Designing a nanobody against an MRPL25 domain-containing protein

The target is an MRPL25 domain-containing protein from Agaricomycetes.

Target sequence: MSQTAAISKALQRLLPSKLPSSLSSRPGNLFQVLSRYPNDGVGQKVHQTRWGPKGIAGSYWQVTRASLKQEGSHGKAWGKLIWRGKAVSKREERIRGALKYSWMQGTSHTPP

Starting nanobody, numbered sequentially rather than by an antibody scheme: EVQLVESGGGLVQAGGSLRLSCVASGITVSTSLMAWYRQPPGNERDWVATIYRDTTNYADSVKGRFTVSRDNAKNTLYLQMNSLEPEDTATYYCWDLFDDIWGQGTLVTVSS

Computed backbone of the complex, before any changes:
Amino acid sequence: MSQTAAISKALQRLLPSKLPSSLSSRPGNLFQVLSRYPNDGVGQKVHQTRWGPKGIAGSYWQVTRASLKQEGSHGKAWGKLIWRGKAVSKREERIRGALKYSWMQGTSHTPP
Amino acid sequence: EVQLVESGGGLVQAGGSLRLSCVASGITVSTSLMAWYRQPPGNERDWVATIYRDTTNYADSVKGRFTVSRDNAKNTLYLQMNSLEPEDTATYYCWDLFDDIWGQGTLVTVSS
């Protein structure tokens, strides 16, 4: 909140009841998401935010290799795809749609 | 222009068979995750089958009865449906996950 945001007006009282956003929960392009974790996100599970609302649950890329540049501006990432709970990649492959779609850490799930 | 066009739907008696086709243009089916979904009357689209590289996966309700395949030379995805049941009645769609492109659908009606 910038000052003050003004406050904010007042915003900002921010507020004991106000929960800060978790960096890990914030959507972004793939490289923005991966940059939040050690080793450029190698080992993390990532999914596209569009999957859950489209009924695609239990799906993620398991990141196996990444080379990030400029903290989320661009880079390369590789992984194995798990789609609807089942592995569909036998070997690591380049993850597509890194800038085209919005991503989050974790496995996709349908909204309640 | 990317386009997916399904065909092969129709009316069939329970126990019968149909083969659906999905002809793609503007994308290469062999390098994308291709899926069949179906939408029963009055319901949401449900996943049926996926093919990615050499890996196929099926919903439990169709396993052993349906087979997904592709012909890379014709850039065409197929769904062979055997032992059809009235609950298989639906509009069937092919979907390109990586490009987020759907076909127009083809209606399958299974009479008892």

None of these binders has been made or tested; all structures and binding effects are predicted.

Do L33M, R53Y, F98Q and D99N damage the interface? In the starting design, our initial reference, Leu33 rests on target Trp83, Arg53 pairs with target Glu93, Phe98 contacts target Trp61, Arg96 and Tyr101, and Asp99 grazes the surface. Yes, predicted binding suffers badly. No reliable pose emerges, so no single change can be blamed.

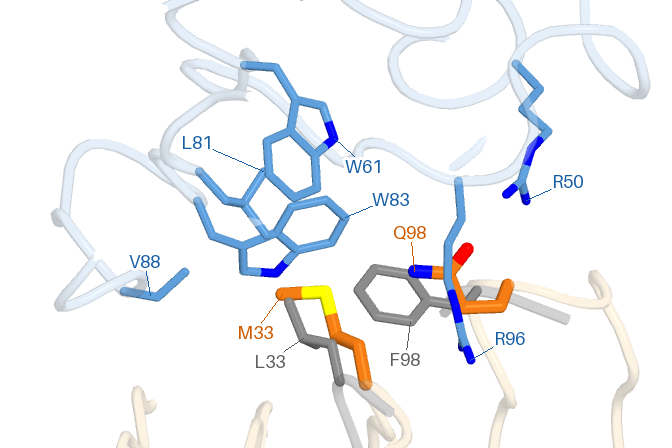
F98Q and L33M near target Trp61, Trp83 and Arg96, with old side chains gray, new ones orange and target residues blue. Here and below, any dashes link polar atoms that lie close in one sampled model; the text goes by what most predictions agree on, which may be fewer bonds.

Would N57M, replacing a CDR2 asparagine that lies against target Lys86, make a stronger or weaker candidate? Stronger, the prediction suggests, and it becomes the reference. Methionine keeps that contact and reaches target Trp83 and Arg84. Its flexible, nonpolar chain probably suits the indole ring and the hydrocarbon stems of the basic residues.

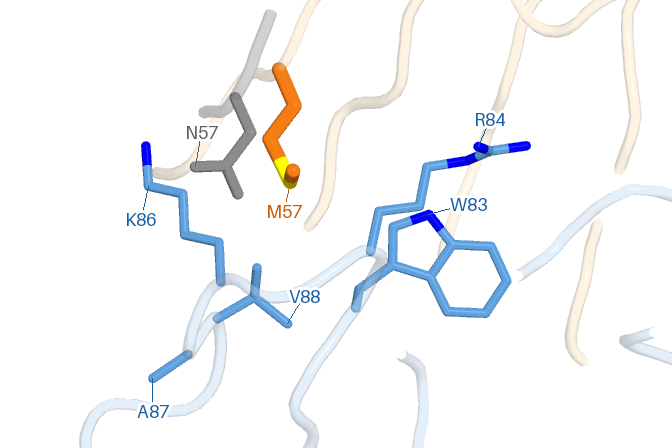
N57M beside target Trp83, Arg84 and Lys86.

Is the V29L, S32Y, R53Y, T55V variant worse than the reference? Val29 and Ser32 in CDR1 make no lasting contact, Arg53 pairs with target Glu93 but sits near the like-charged Arg96, and Thr55 touches target Lys86 and Val88. No, it is predicted to be better, and all four changes carry forward. Leu29 stays clear, Tyr32 and Tyr53 only brush the target, and Val55 keeps threonine's contacts. Relief of charge repulsion may outweigh the lost salt bridge, though that effect is not isolated.

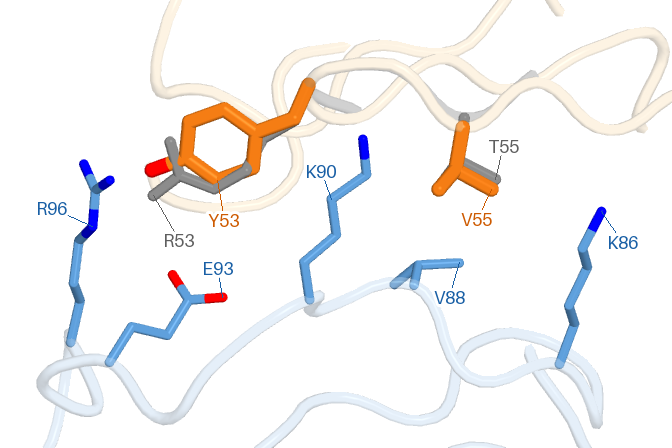
T55V and R53Y near target Lys86, Val88, Glu93 and Arg96.

Do Y52H, V55T, M57H and D99N harm binding? Tyr52 lies against target Leu81 and Val88 and hydrogen-bonds to Glu93, Val55 and Met57 cover the target's Trp83-to-Val88 stretch, and Asp99 makes a backbone hydrogen bond to target Tyr101. Yes, binding likely suffers greatly. His52 keeps the Glu93 bond, but the changed residues lose Leu81, Trp83, one Lys86 contact and the Tyr101 bond. These losses may add up, despite closer packing of binder Tyr32 on target Arg96.

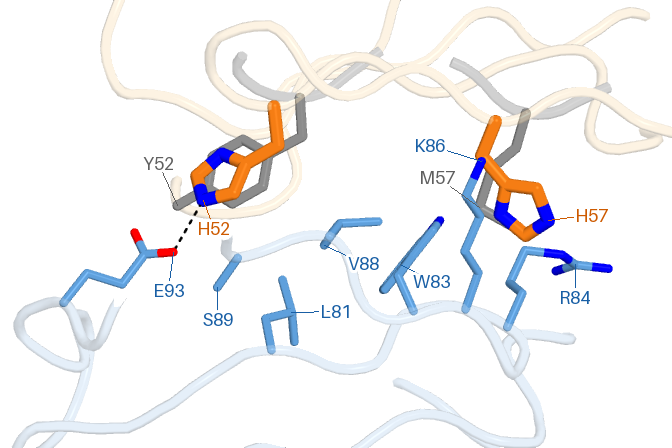
Y52H and M57H near target Leu81, Trp83, Lys86 and Glu93.

Would L33I, at the CDR1 leucine resting on target Trp83, be stronger or weaker? Much weaker, the modelling suggests. Isoleucine meets target Leu81 instead. Since the two side chains are isomers, shape is the likely cause: branching nearer the backbone seems to spoil the fit against the tryptophan.

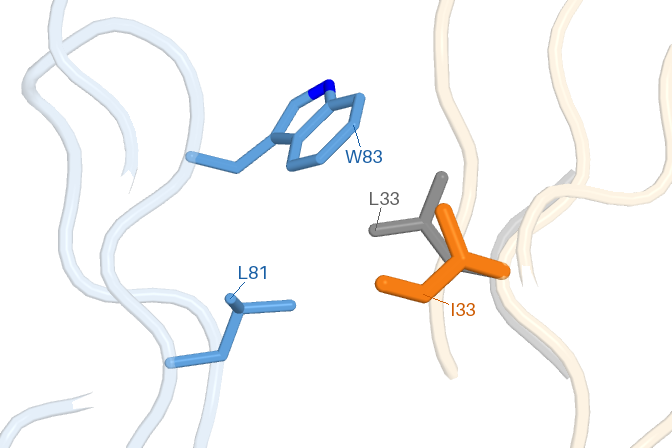
L33I beside target Leu81 and Trp83.

Is the Y32F, T50S, Y53N, F98D variant worse than the reference? Tyr32 and Tyr53 make glancing contacts, Thr50 packs against and hydrogen-bonds to target Trp83, and Phe98 in CDR3 leans on target Arg96. Yes, it is predicted to be worse. Binder Asp98 and Asp99 form salt bridges with target Arg96 and Lys100, respectively, but Ser50 hardly reaches Trp83. The new charge pairs apparently cannot repay the lost packing.

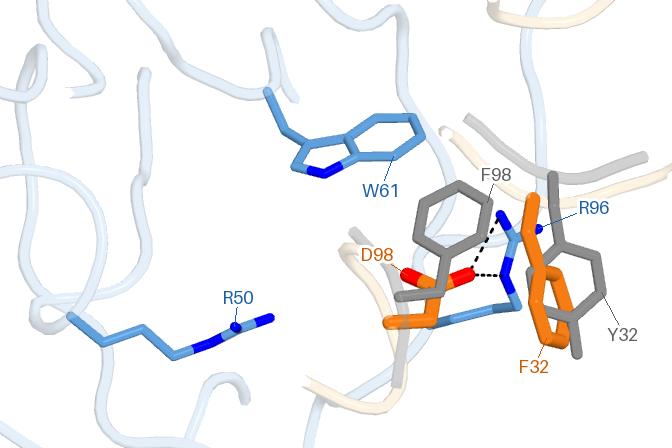
F98D and Y32F near target Trp61 and Arg96.

Do T31Q, Y52I, Y53P and D100S damage the interface? Thr31's backbone bonds to target Arg96, Tyr52 bonds to target Glu93, Tyr53 skims both, and Asp100 forms salt bridges with target Arg50 and Lys54. Yes, predicted binding falls sharply, with no dependable pose. Removing polar anchors from two loops could explain it, as could proline distorting CDR2.

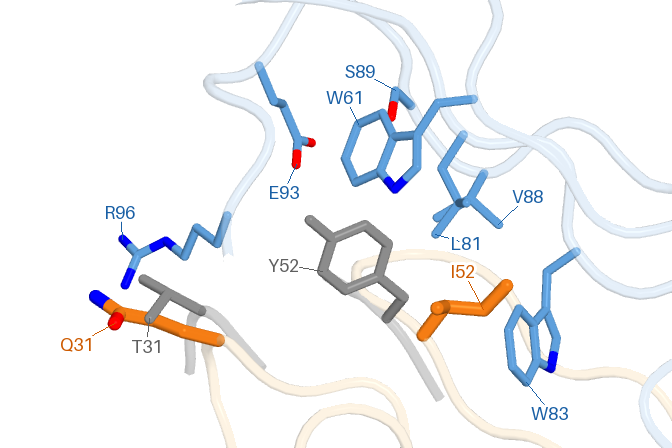
Y52I and T31Q near target Val88, Glu93 and Arg96.

Would L33N, D54Y, V55S and L97Q give a stronger or weaker candidate? Leu33 and Leu97 share target Trp83, with Leu97 also contacting Trp51 and Arg50; Asp54 grazes target Lys90, and Val55 touches target Lys86 and Val88. Far weaker, by prediction, and the binder cannot be placed with confidence. Turning three nonpolar contacts polar plausibly undermines the hydrophobic core of the interface.

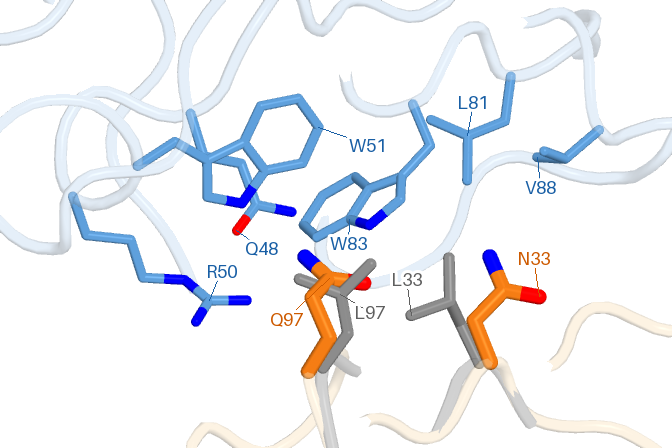
L97Q and L33N, overlaid on the earlier design's pose, near target Arg50, Trp51 and Trp83.

Is M57E, replacing the methionine spread over target Trp83, Arg84 and Lys86, worse than the reference? Yes, it is expected to bind less well. Glutamate only skims Trp83 and Arg84 and forms no salt bridge, although binder Thr56 gains a backbone bond to Lys86. Despite its positive charges, this patch seems to reward nonpolar packing.

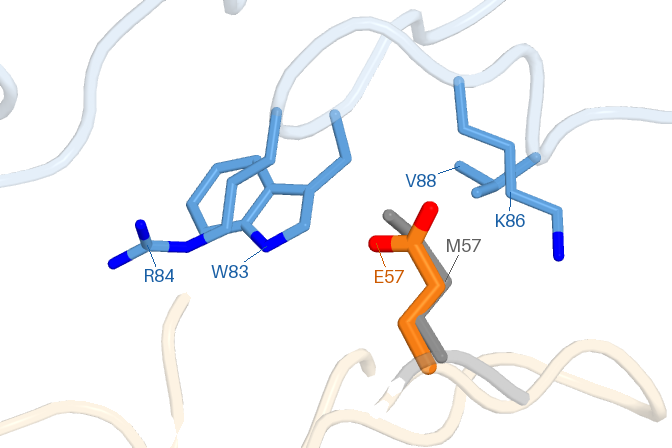
M57E beside target Trp83, Arg84 and Lys86.

Do T50L, Y52Q, L97G and F98L harm binding? Thr50 holds target Trp83, Tyr52 spans target Leu81, Val88 and Glu93, Leu97 meets both target Trp51 and Trp83, and Phe98 leans on target Arg96. Yes, binding likely suffers severely, and no trustworthy pose results. Losing two aromatic rings and a leucine may strip away too much contact surface.

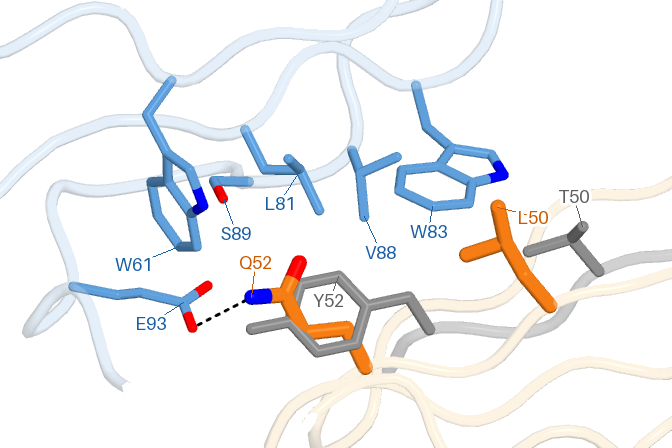
Y52Q and T50L near target Trp83, Val88 and Glu93.

Would V55T alone, at the valine touching target Lys86 and Val88, be stronger or weaker? Neither; it is predicted to be about equivalent, and the reference keeps valine. The similarly shaped threonine makes the same contacts. This suggests that position 55 did not drive the earlier results in which these residues were exchanged.

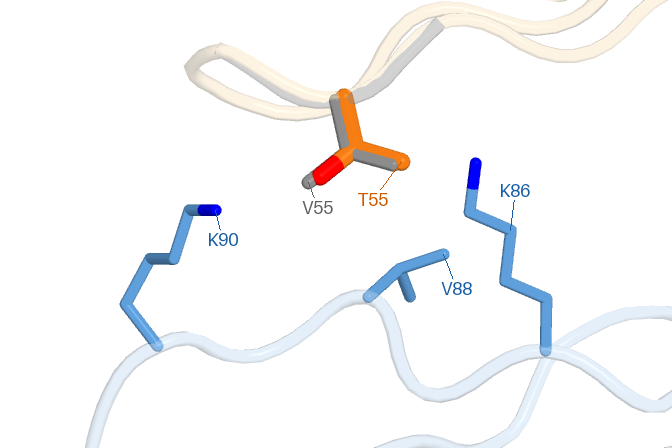
V55T beside target Lys86 and Val88.

Is Y52F worse than the reference, where Tyr52 packs against target Leu81, Val88 and Glu93 and hydrogen-bonds to the glutamate? Yes, it is predicted to be worse. Phenylalanine preserves the packing but lacks the hydroxyl for that bond. Binder Tyr53 bonds to Glu93 instead, and Thr56 to target Lys86, yet a hydrogen bond from position 52 itself appears to matter.

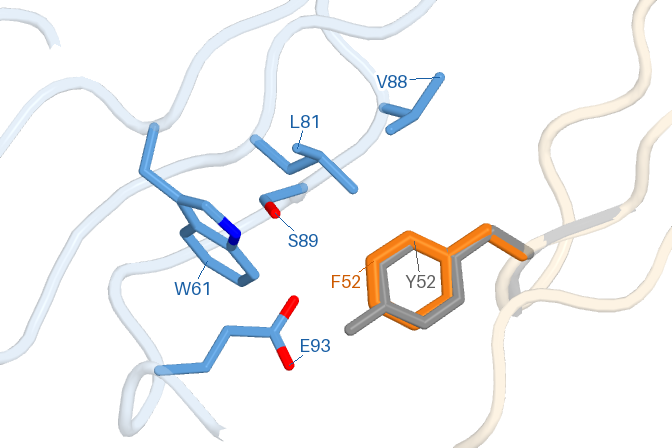
Y52F beside target Leu81, Val88 and Glu93.

Do Y32D, T50I, Y52H and W95Y damage the interface? Tyr32 brushes target Arg96, Thr50 bonds to target Trp83, Tyr52 bonds to target Glu93, and Trp95 in CDR3 rests on target Ile56 and Trp83. No, they likely benefit binding, and this variant becomes the reference. Asp32 forms a salt bridge with Arg96, Ile50 packs against Trp83 without the bond, His52 keeps its Glu93 bond, and Tyr95 trades packing for a hydrogen bond to target Arg50. Binder Phe98 gains target Trp61 and Leu81, while Val55 shifts from target Lys86 to Lys90. Added polar pairing and better-seated packing may both contribute. Histidine at 52 is evidently tolerable in this combination.

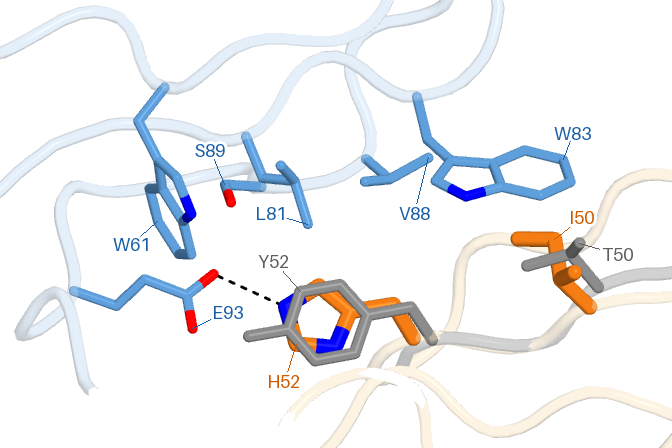
Y52H and T50I near target Trp83, Val88 and Glu93.

Would D99G, at the aspartate whose backbone bonds to target Tyr101, be stronger or weaker? Neither; the prediction is about the same, so Asp99 stays. Glycine keeps the bond, which needs no side chain, probably explaining the tolerance. Binder Thr31 also gains a hydrogen bond to target Arg96.

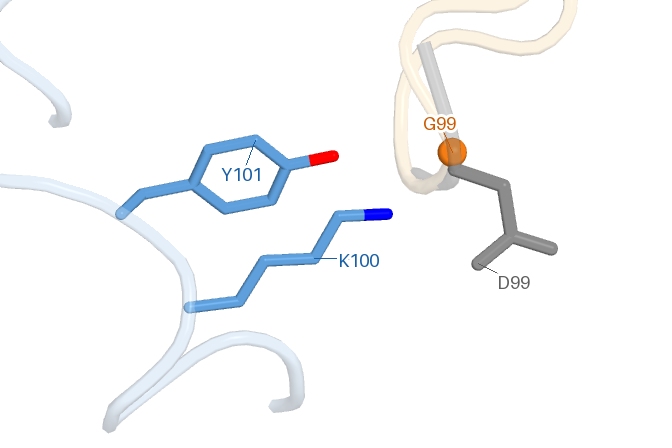
D99G beside target Lys100 and Tyr101.

Is the D32Y, V55W, T56Q, D100Q variant worse than the reference? Asp32 pairs with target Arg96, Val55 touches target Val88 and Lys90, Thr56 grazes target Lys86, and Asp100 pairs with target Arg50 and Lys54. Yes, it is predicted to be far worse, with no credible pose. Both salt-bridging aspartates are gone, and the bulky tryptophan may crowd the surface.

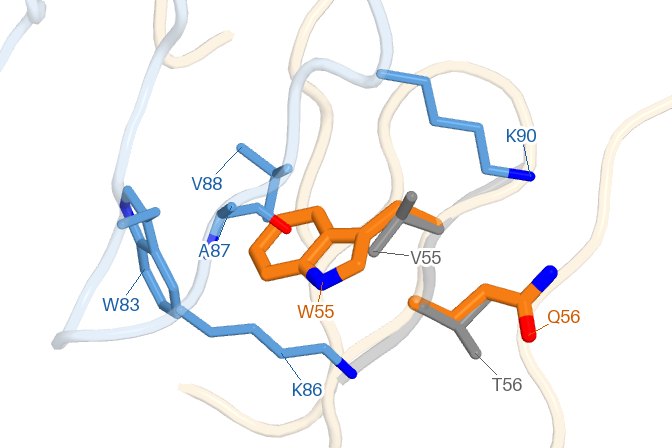
V55W and T56Q, overlaid on the earlier design's pose, near target Lys86, Val88 and Lys90.

Do T31D, D32I, I50M and V55I harm binding? Thr31 skims target Glu93 and Arg96, Asp32 pairs with that arginine, Ile50 rests on target Trp83, and Val55 touches target Val88 and Lys90. No, binding likely holds about level, and the reference is unchanged. Asp31 takes over the salt bridge, Met50 keeps Trp83 and adds Val88, and Ile55 matches valine's contacts. Either CDR1 position seems able to supply the negative charge.

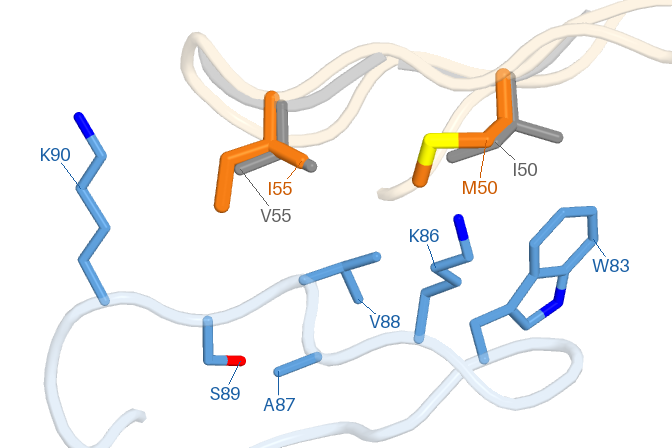
V55I and I50M near target Trp83, Val88 and Lys90.

Would T31W, D32Y, M57R and F98R make a stronger or weaker candidate? Thr31 and Asp32 face target Arg96, Met57 covers target Trp83 and Lys86, and Phe98 nestles among target Trp61, Leu81 and Arg96. Far weaker, the prediction indicates. Trp31 finds no stable contact, Tyr32 swaps the salt bridge for packing, and Arg98 brings positive charge beside Arg96. Arg57 bonds to the backbone of target Ala87, but both it and Leu33 lose Trp83, and Asp99 loses its bond to target Tyr101. Repulsion and disrupted packing probably act together.

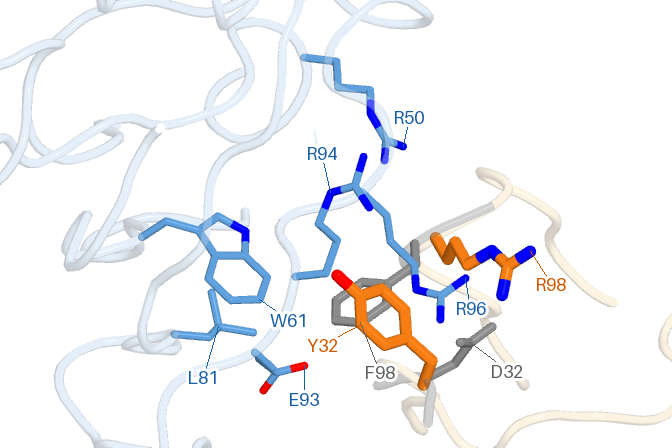
F98R and D32Y near target Trp61, Leu81 and Arg96.

The best design overall carries V29L, S32D, T50I, Y52H, R53Y, T55V, N57M and W95Y. Its interface is modelled with confidence, and it is predicted to bind far better than the start.

Final sequence: EVQLVESGGGLVQAGGSLRLSCVASGITLSTDLMAWYRQPPGNERDWVAIIHYDVTMYADSVKGRFTVSRDNAKNTLYLQMNSLEPEDTATYYCYDLFDDIWGQGTLVTVSS

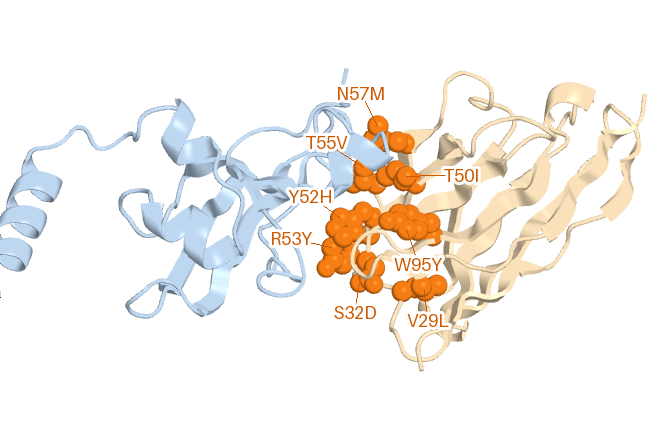
The final complex, with the target pale blue, the binder pale orange and side chains that differ from the start as orange spheres.

The predictions favor nonpolar packing around target Trp83 from binder Leu33, framework Trp47, isoleucine or methionine at 50, and Met57. They also favor a ring at 52 that can hydrogen-bond to target Glu93. Combined changes suggest keeping Leu97 against target Trp51, Phe98 against target Trp61 and Leu81, an aspartate at 31 or 32 for target Arg96, and Asp100 for target Arg50 and Lys54; Tyr95 also bonds to that Arg50. Position 55 accepts small branched residues, and 99 contributes mainly backbone. The predictions argue against isoleucine at 33, phenylalanine at 52, glutamate at 57 and, less directly, positive charge near target Arg96 or polar replacements for the packing residues.